# Mutating a nanobody against a Bacillales pathogenicity island protein

The target was a pathogenicity island protein from Bacillales, or possibly one domain of it. Its binding site lay mostly on beta strands, where aromatic and aliphatic side chains were interspersed with negatively charged glutamates.

Target sequence: MQETHYEFNIDDELRKLGLLVGISEEIYYCSISRISTLYLENFGTKWVAWRETYDLQNNKRVSYRTIADGSFELVAARTKNYLNYIKRKQGIK

The binder was a nanobody of 125 residues, with the usual binding loops CDR1, CDR2 and CDR3.

Starting sequence: DVQLVESGGGLVQPGGSLRLSCAASGFTSRRYTMGWFRQAPGKEREFIGAIRVAVGIIYYAVSEKGRFTISRDNSKNTLYLQMNSLRPEDTAVYYCAASDRFPFNVNDEGNYGYWGQGTLVTVSS

A model of the two together, with the target as the first chain:
């Protein structure tokens, strides 16, 4: 039986989800609306996905909400599902 | 060593303008957030706004009505706060702050590990 190895590349995996690289292996992001940005960050012992909202119509408010925290696999999966949900709600693709 | 040095404070009349500067040094990567806070006498420190340097995204406190503008000169590692239409209630010590991690909430002062000494802004006739 042949053992198969492949290079795991976090940047490439997260680019497949539509994320841009802020700092390789540390911070990734994408716009989810005109006023909201999703971040995915490596804190060493865990990964965290969250969103920040800057409401331009109501006093330029900043707000924060965690989407997921945990292992890379969990957070990447939750982020993928969240982004697909957002696209469906916005009628995109 | 990380250092933050604010400048530009002073006495200004109501309706006037002032630009504060914060020179940053000692960071070894772009993975940090810079922010402006202020503290009026007898009040808690208040978030004004911040920039996530790695991505260039700027956030402002909900109470901002477009009177204050944050900008950054990447070539000088300097953060600016342009304050217009100043009012007496803007009188405070203005602080520059930084975190060498992405905080969960940019308006939480507890996420900032580096602080300048502050620069006093007095708005009085």
């Amino acid at each position: 039986m042949q053992e198969t190895h492949y290079e795991f590349n976090i940047d490439d995996e997260l680019r497949k989800l539509g994320l841009l690289v802020g700092i390789s292996e540390e911070i990734y992001y994408c716009s989810i609306s005109r006023i909201s940005t999703l971040y995915l960050e490596n804190f060493g012992t865990k990964w965290v996905a969250w969103r920040e909202t800057y409401d331009l119509q109501n006093n330029k408010r900043v707000s924060y909400r965690t989407i997921a925290d945990g292992s890379f696999e969990l957070v990447a999966a939750r982020t993928k599902n969240y982004l697909n949900y957002i696209k469906r709600k916005q009628g995109i693709k | 060593d990380v250092q933050l040095v604010e400048s530009g404070g002073g006495l200004v009349q109501p309706g006037g303008s002032l630009r504060l500067s914060c020179a940053a040094s000692g960071f070894t990567s772009r993975r940090y957030t810079m922010g402006w806070f202020r503290q009026a006498p007898g009040k808690e420190r208040e978030f004004i706004g911040a920039i996530r340097v790695a991505v260039g995204i700027i956030y402002y406190a909900v109470s901002e009505k477009g009177r204050f503008t944050i900008s950054r000169d990447n070539s000088k590692n300097t953060l600016y706060l342009q304050m217009n239409s100043l009012r007496p209630e803007d009188t405070a010590v203005y602080y520059c702050a930084a975190s060498d991690r992405f905080p969960f909430n940019v308006n939480d002062e507890g996420n900032y590990g580096y602080w300048g000494q502050g620069t006093l802004v007095t708005v009085s006739s």

Numbering is sequential along each chain and follows no antibody scheme. At the start, CDR1 lay against target Gly22, Glu26 and Glu41, CDR2 covered the surface around target Tyr39 and Glu52, and CDR3 reached target Trp50 and Tyr64. All structures and changes in binding were computed, not measured. Each candidate was built on the running best and compared with it.

## 1. V55M

Binder Val55, in CDR2, rested against target Tyr29 and Tyr39. Replacing it with the longer, flexible methionine was predicted to weaken binding, and the starting design remained the running best. No reliable binding arrangement emerged. Since methionine is also hydrophobic, shape may have mattered more than polarity.

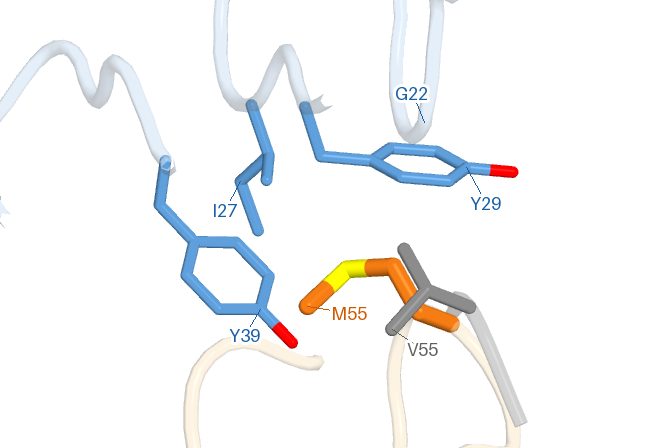
V55M beside target Gly22, Ile27, Tyr29 and Tyr39, with the old side chain gray, the new one orange and target residues blue. Dashes in these pictures mark polar contacts in a single prediction; the description keeps to bonds found in a majority of the models.

## 2. V55K

The same valine gave up its place against the target tyrosines to a positively charged lysine. This candidate came out behind in the prediction and was dropped. Its placement was too uncertain to assign contacts, but partly burying a charge without a partner is generally costly and could have contributed.

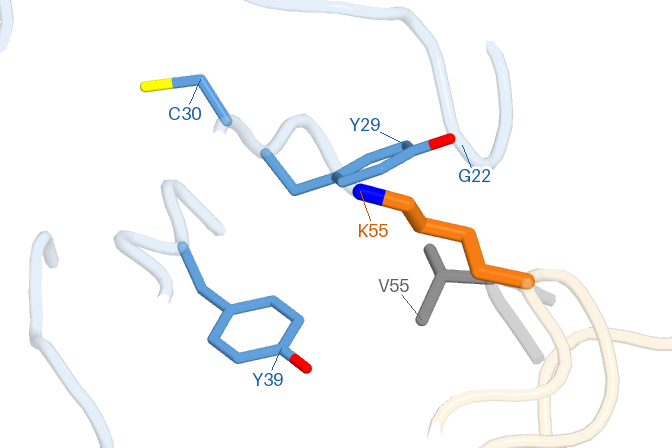
V55K, laid onto the earlier design's pose, with target Gly22, Tyr29, Cys30 and Tyr39.

## 3. V55H

Histidine put a polar ring where binder Val55 had met target Tyr29 and Tyr39. The result was inferior by the score, so valine stayed. There was again no dependable model of the complex. Taken together, these substitutions suggested that the position suited a compact, branched, nonpolar side chain.

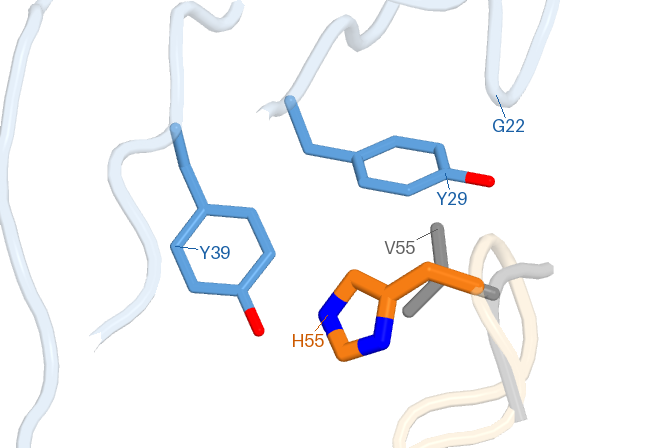
V55H with target Gly22, Tyr29 and Tyr39.

## 4. R101M

Binder Arg101, in CDR3, had no lasting contact with the target. Mutating it to methionine left predicted affinity essentially unchanged, and arginine was retained. Methionine did not engage the target either, which probably explains why removing the charge mattered so little. A residue can belong to a binding loop without belonging to the interface.

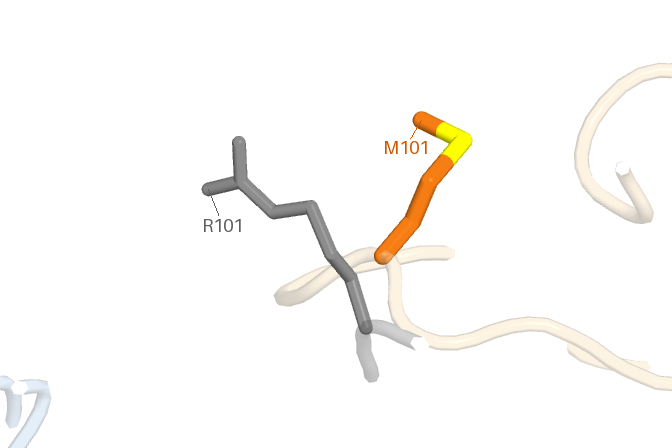
R101M, with the old binder laid onto the new pose and no target residue near enough to draw.

## 5. R31Y/R52L/F104D

Binder Arg31, in CDR1, formed salt bridges with target Glu26 and Glu41 and a hydrogen bond to the Asn42 backbone. Binder Arg52, in CDR2, paired with target Glu52 and leaned on Tyr39, while binder Phe104, in CDR3, only grazed target Glu52 and Tyr64.

Together, the mutations were expected to reduce affinity, and none was kept. The candidate could not be placed with confidence. Removing positive charges and adding a negative one near glutamates was a plausible cause, although the individual effects could not be separated.

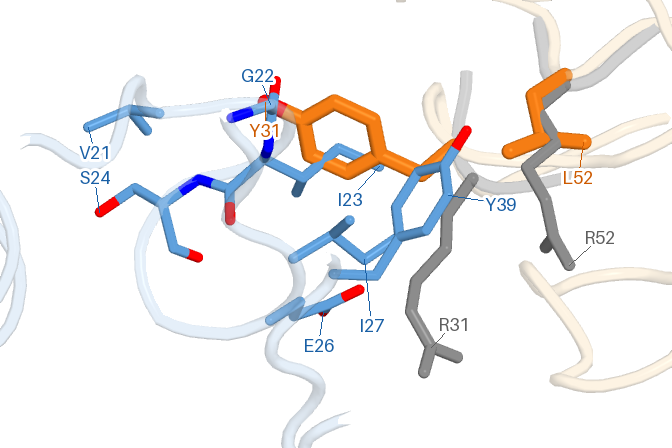
R31Y and R52L, laid onto the earlier design's pose, with target residues including Ile23, Glu26, Ile27 and Tyr39.

## 6. F102Q

Binder Phe102, in CDR3, lay against target Ile27, Glu41 and Trp50. With glutamine in its place, the candidate came out ahead in the prediction and became the running best.

Gln102 kept only the contact with Glu41, and elsewhere binder Ala61 met target Lys60. A polar amide was probably a better neighbor for the glutamate than a phenyl ring, which can screen a charge from water without offering a hydrogen bond in return.

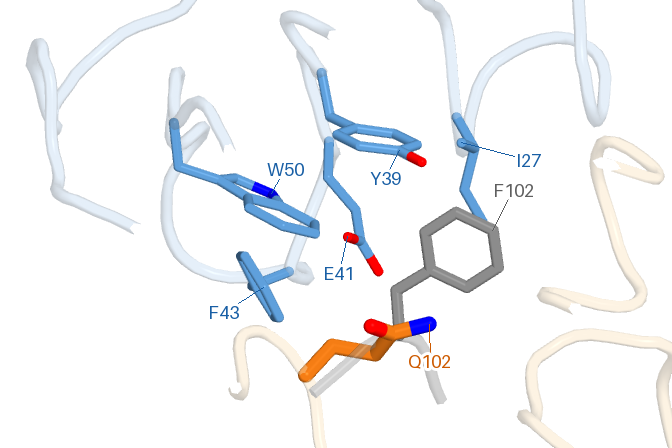
F102Q with target Ile27, Tyr39, Glu41, Phe43 and Trp50.

## 7. P103R

The next CDR3 residue, Pro103, sat against target Trp50 and Tyr64. Arginine here was predicted to strengthen binding and was carried forward alongside F102Q.

Arg103 preserved those aromatic contacts and added a hydrogen bond to target Thr66, so its long stem and polar tip may both have been useful. Packing also changed elsewhere: binder Arg31 settled against target Ile23 and Glu26, and binder Val55 against target Ile27, while other contacts lapsed, including that of binder Ala61.

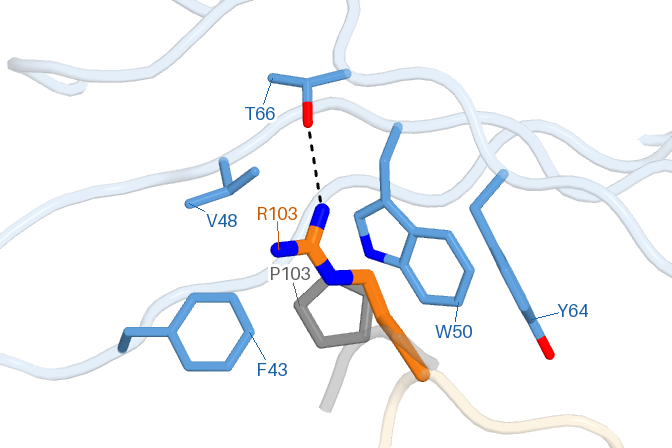
P103R with target Phe43, Val48, Trp50, Tyr64 and Thr66.

## 8. R31Y/R52L/Q102L

These binder residues all faced target glutamates: Arg31 bridged to Glu26 and Glu41, Arg52 bridged to Glu52, and Gln102 touched Glu41. Substituting tyrosine and leucines gave a candidate far inferior by the score, and it was discarded. No trustworthy complex was obtained. The acidic groups had probably lost their charged and polar partners, but no single mutation could be blamed.

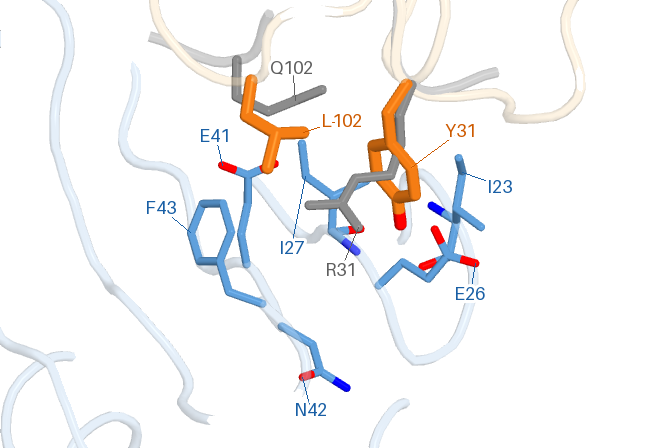
R31Y and Q102L, laid onto the earlier design's pose, with target residues including Glu26, Glu41, Asn42 and Phe43.

## 9. I57W

Binder Ile57, in CDR2, nestled against target Tyr29, Thr37 and Tyr39. Tryptophan was expected to reduce affinity sharply, so isoleucine stayed. The modelling did not settle on a convincing complex. The large, rigid indole may have been too bulky for a space that isoleucine already filled.

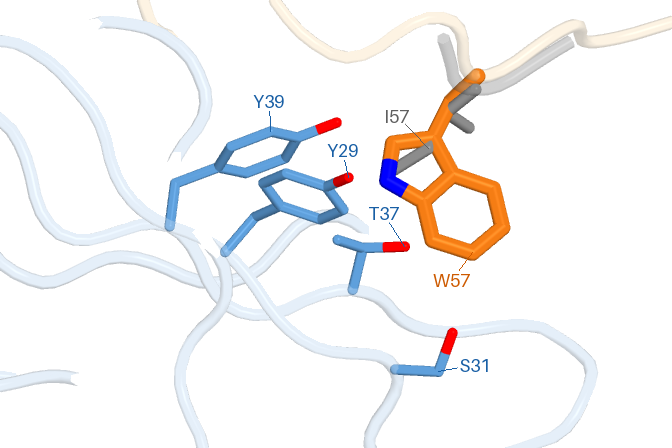
I57W with target Tyr29, Ser31, Thr37 and Tyr39.

## 10. R30M

Binder Arg30, in CDR1, hydrogen-bonded to the backbone of target Gly22 and lay along Ile23. The methionine candidate fell behind in the prediction and was not kept.

Met30 merely brushed Ile23. In CDR2, Val55 lost touch with target Ile27, and Ile57 with target Tyr29. A methionine side chain cannot donate a hydrogen bond, and that bond may have helped hold this edge of the interface down.

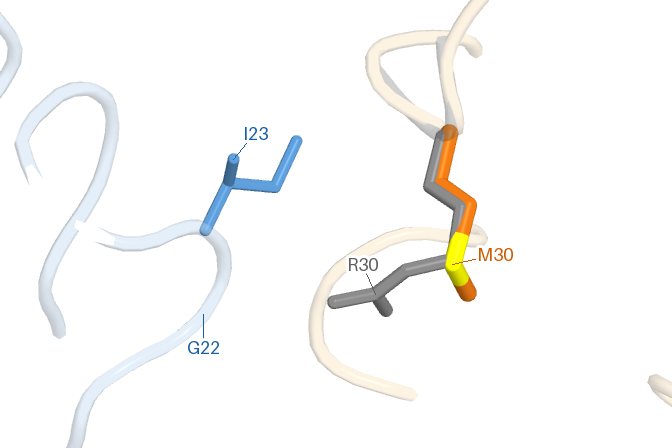
R30M with target Gly22 and Ile23.

## 11. R30I/A54L/V55L

This candidate replaced binder Arg30, the partner of target Gly22 and Ile23, and enlarged neighboring CDR2 residues. Binder Ala54 had touched target Ile23, while binder Val55 had contacted target Ile27, Tyr29 and Tyr39, with a backbone hydrogen bond to Tyr29.

Binding was predicted to weaken greatly, and the running best stood. There was no credible pose to inspect. Crowding in CDR2 and loss of the arginine's hydrogen bond would both fit earlier candidates, but neither effect was isolated here.

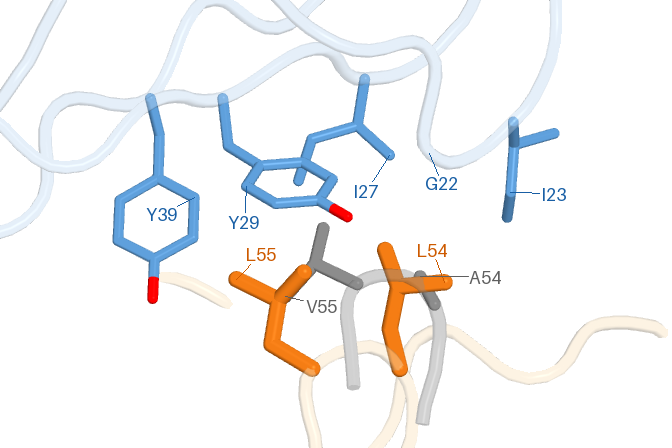
V55L and A54L with target Gly22, Ile23, Ile27, Tyr29 and Tyr39.

## 12. Q102H

Binder Gln102, which rested on target Glu41, became histidine. The candidate came out about level in the prediction, so glutamine remained. His102 hydrogen-bonded to Glu41 and touched target Phe43, while binder Arg103 reached target Val48. These added contacts brought no clear benefit, consistent with the position mainly needing a polar neighbor for the glutamate.

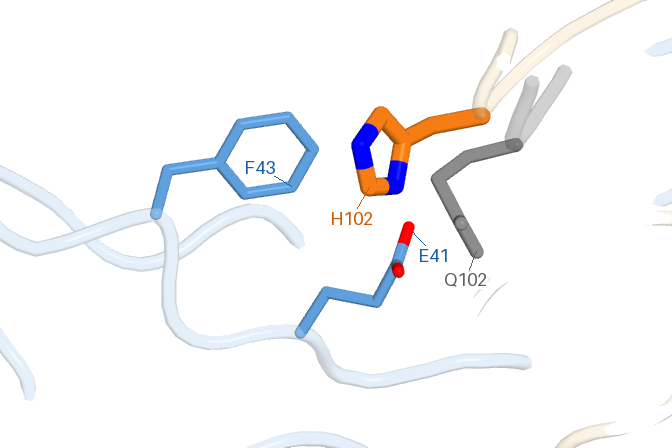
Q102H with target Glu41 and Phe43.

## 13. R52K/D100E/N105P

Binder Arg52 lay on target Tyr39 and formed a salt bridge with Glu52. In CDR3, Asp100 had no persistent partner on the target, and Asn105 touched target Val62. The combination was expected to enhance affinity, and all three mutations entered the running best.

Lys52 kept the arginine's contacts and added a hydrogen bond to Tyr39. Pro105 met target Tyr54 as well as Val62, while Glu100 stayed out of the interface. Among other changes, binder Gln102 gained a hydrogen bond to target Glu41, and binder Tyr59 let go of target Glu52. Lysine may have fitted better, or proline may have stiffened CDR3 in a useful shape, but the credit belonged to the set.

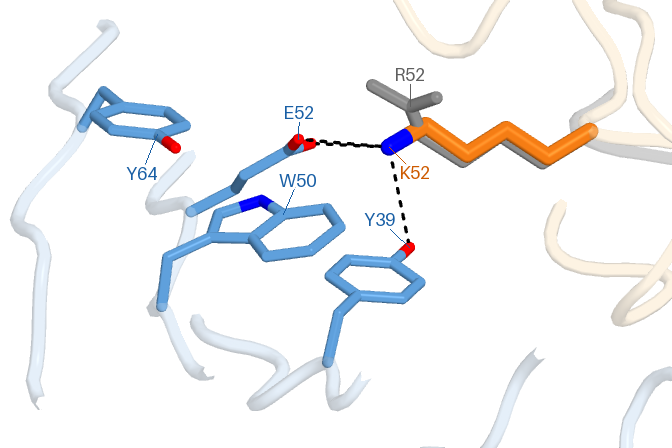
R52K with target Tyr39, Trp50, Glu52 and Tyr64.

## 14. Y59V

Binder Tyr59, in CDR2, hydrogen-bonded to target Tyr39 and pressed against Tyr54. Valine at this position was inferior by the score and was rejected. Val59 still touched Tyr54 but had no hydroxyl for the hydrogen bond, and binder Ile57 came away from target Thr37 and Tyr39. The tyrosine may therefore have supported nearby packing as well as its own contacts.

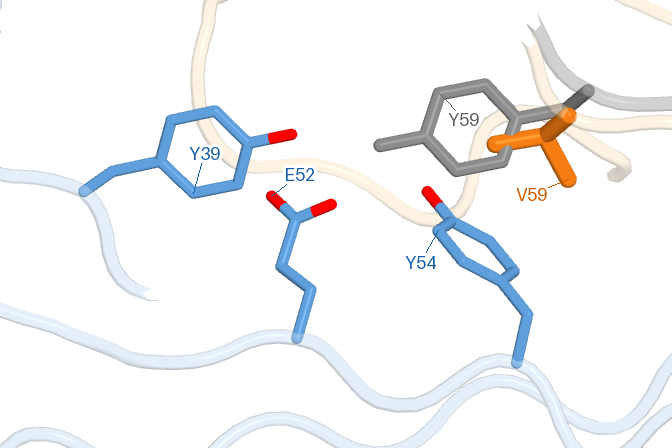
Y59V with target Tyr39, Glu52 and Tyr54.

## 15. R31S

Binder Arg31 now lay against target Glu26 and Ile27, with salt bridges to Glu26 and Glu41. Serine put the candidate far behind in the prediction, so arginine was kept.

No well-defined complex emerged, but a short, neutral serine could not have replaced those salt bridges. Unlike candidates 5 and 8, this one changed position 31 alone, making it the clearest evidence that the arginine served as an anchor.

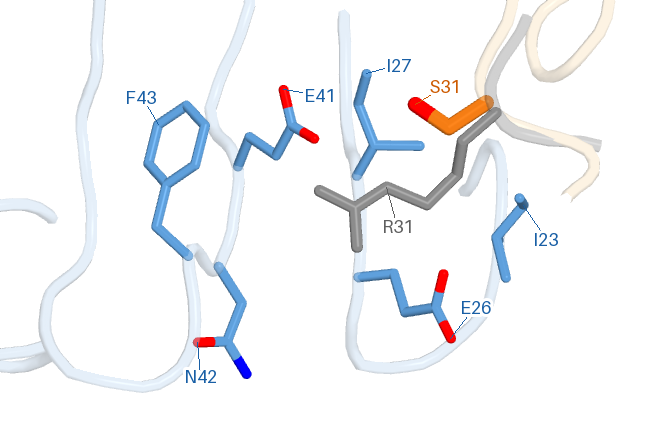
R31S with target residues including Glu26, Ile27, Glu41 and Asn42.

## 16. Y59M

Binder Tyr59, the partner of target Tyr39 and Tyr54, was next changed to methionine. This was predicted to weaken binding substantially, and tyrosine stayed.

Met59 touched Tyr54 without bonding to Tyr39, and the nanobody shifted on the target, losing contacts that included the hydrogen bond from Gln102 to target Glu41. As with valine, hydrophobic contact alone seemed a poor substitute for a rigid ring carrying a hydroxyl.

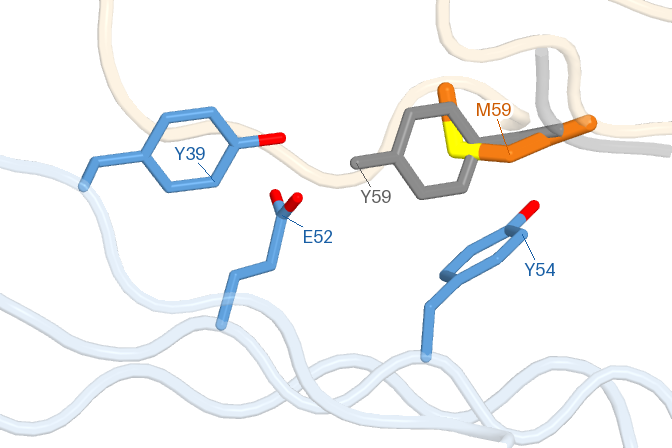
Y59M with target Tyr39, Glu52 and Tyr54.

## 17. N107Y

Binder Asn107, in CDR3, made only glancing contact with target Tyr54 and Leu56. Tyrosine left the expected affinity about the same and was not adopted. Tyr107 lay against target Tyr54, Leu56 and Val62, but binder Lys52 and Ile57 lost packing with target Tyr39, and binder Gln102 lost its hydrogen bond. The gains and losses may have cancelled.

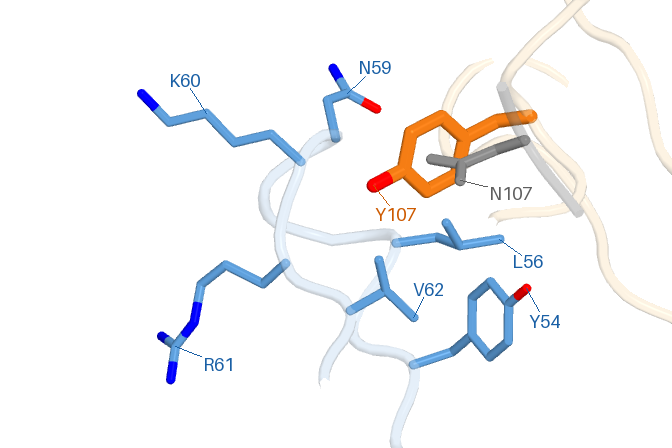
N107Y with target residues including Tyr54, Leu56 and Val62.

## The final design and what the target favored

The overall best was candidate 13, carrying R52K/D100E/F102Q/P103R/N105P. It came out far ahead of the starting design in the prediction, although its modelled interface was only moderately certain.

Final sequence: DVQLVESGGGLVQPGGSLRLSCAASGFTSRRYTMGWFRQAPGKEREFIGAIKVAVGIIYYAVSEKGRFTISRDNSKNTLYLQMNSLRPEDTAVYYCAASERQRFPVNDEGNYGYWGQGTLVTVSS

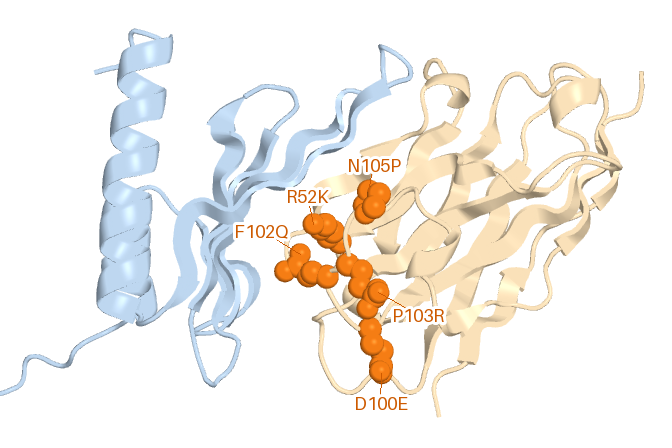
The final complex, with the target pale blue, the binder pale orange and side chains that differ from the start as orange spheres.

The predictions favored charged or polar partners for the target's glutamates. On the binder, that meant arginine at 31 for Glu26 and Glu41, a positive side chain at 52 for Glu52, and glutamine or histidine at 102 beside Glu41. They also favored residues that combined packing with a hydrogen bond: binder Arg30 at target Gly22 and Ile23, and binder Tyr59 at target Tyr39 and Tyr54. Arginine was preferred to proline at binder position 103, although its initial contacts did not persist in the final model.

The hydrophobic surface of target Ile23, Tyr29 and Tyr39 was best served by the binder's compact Ala54, Val55 and Ile57. Binder Phe104, Pro105 and Val106 covered the region around target Tyr54, and the binder's framework Val62 met target Leu56 and Gln57, though none of these four was tested alone.

The predictions argued against enlarging binder positions 55 and 57, replacing Tyr59 with a nonaromatic hydrophobic residue, or removing the CDR1 arginines. Extra contacts alone, as at position 107, were not enough to improve predicted binding.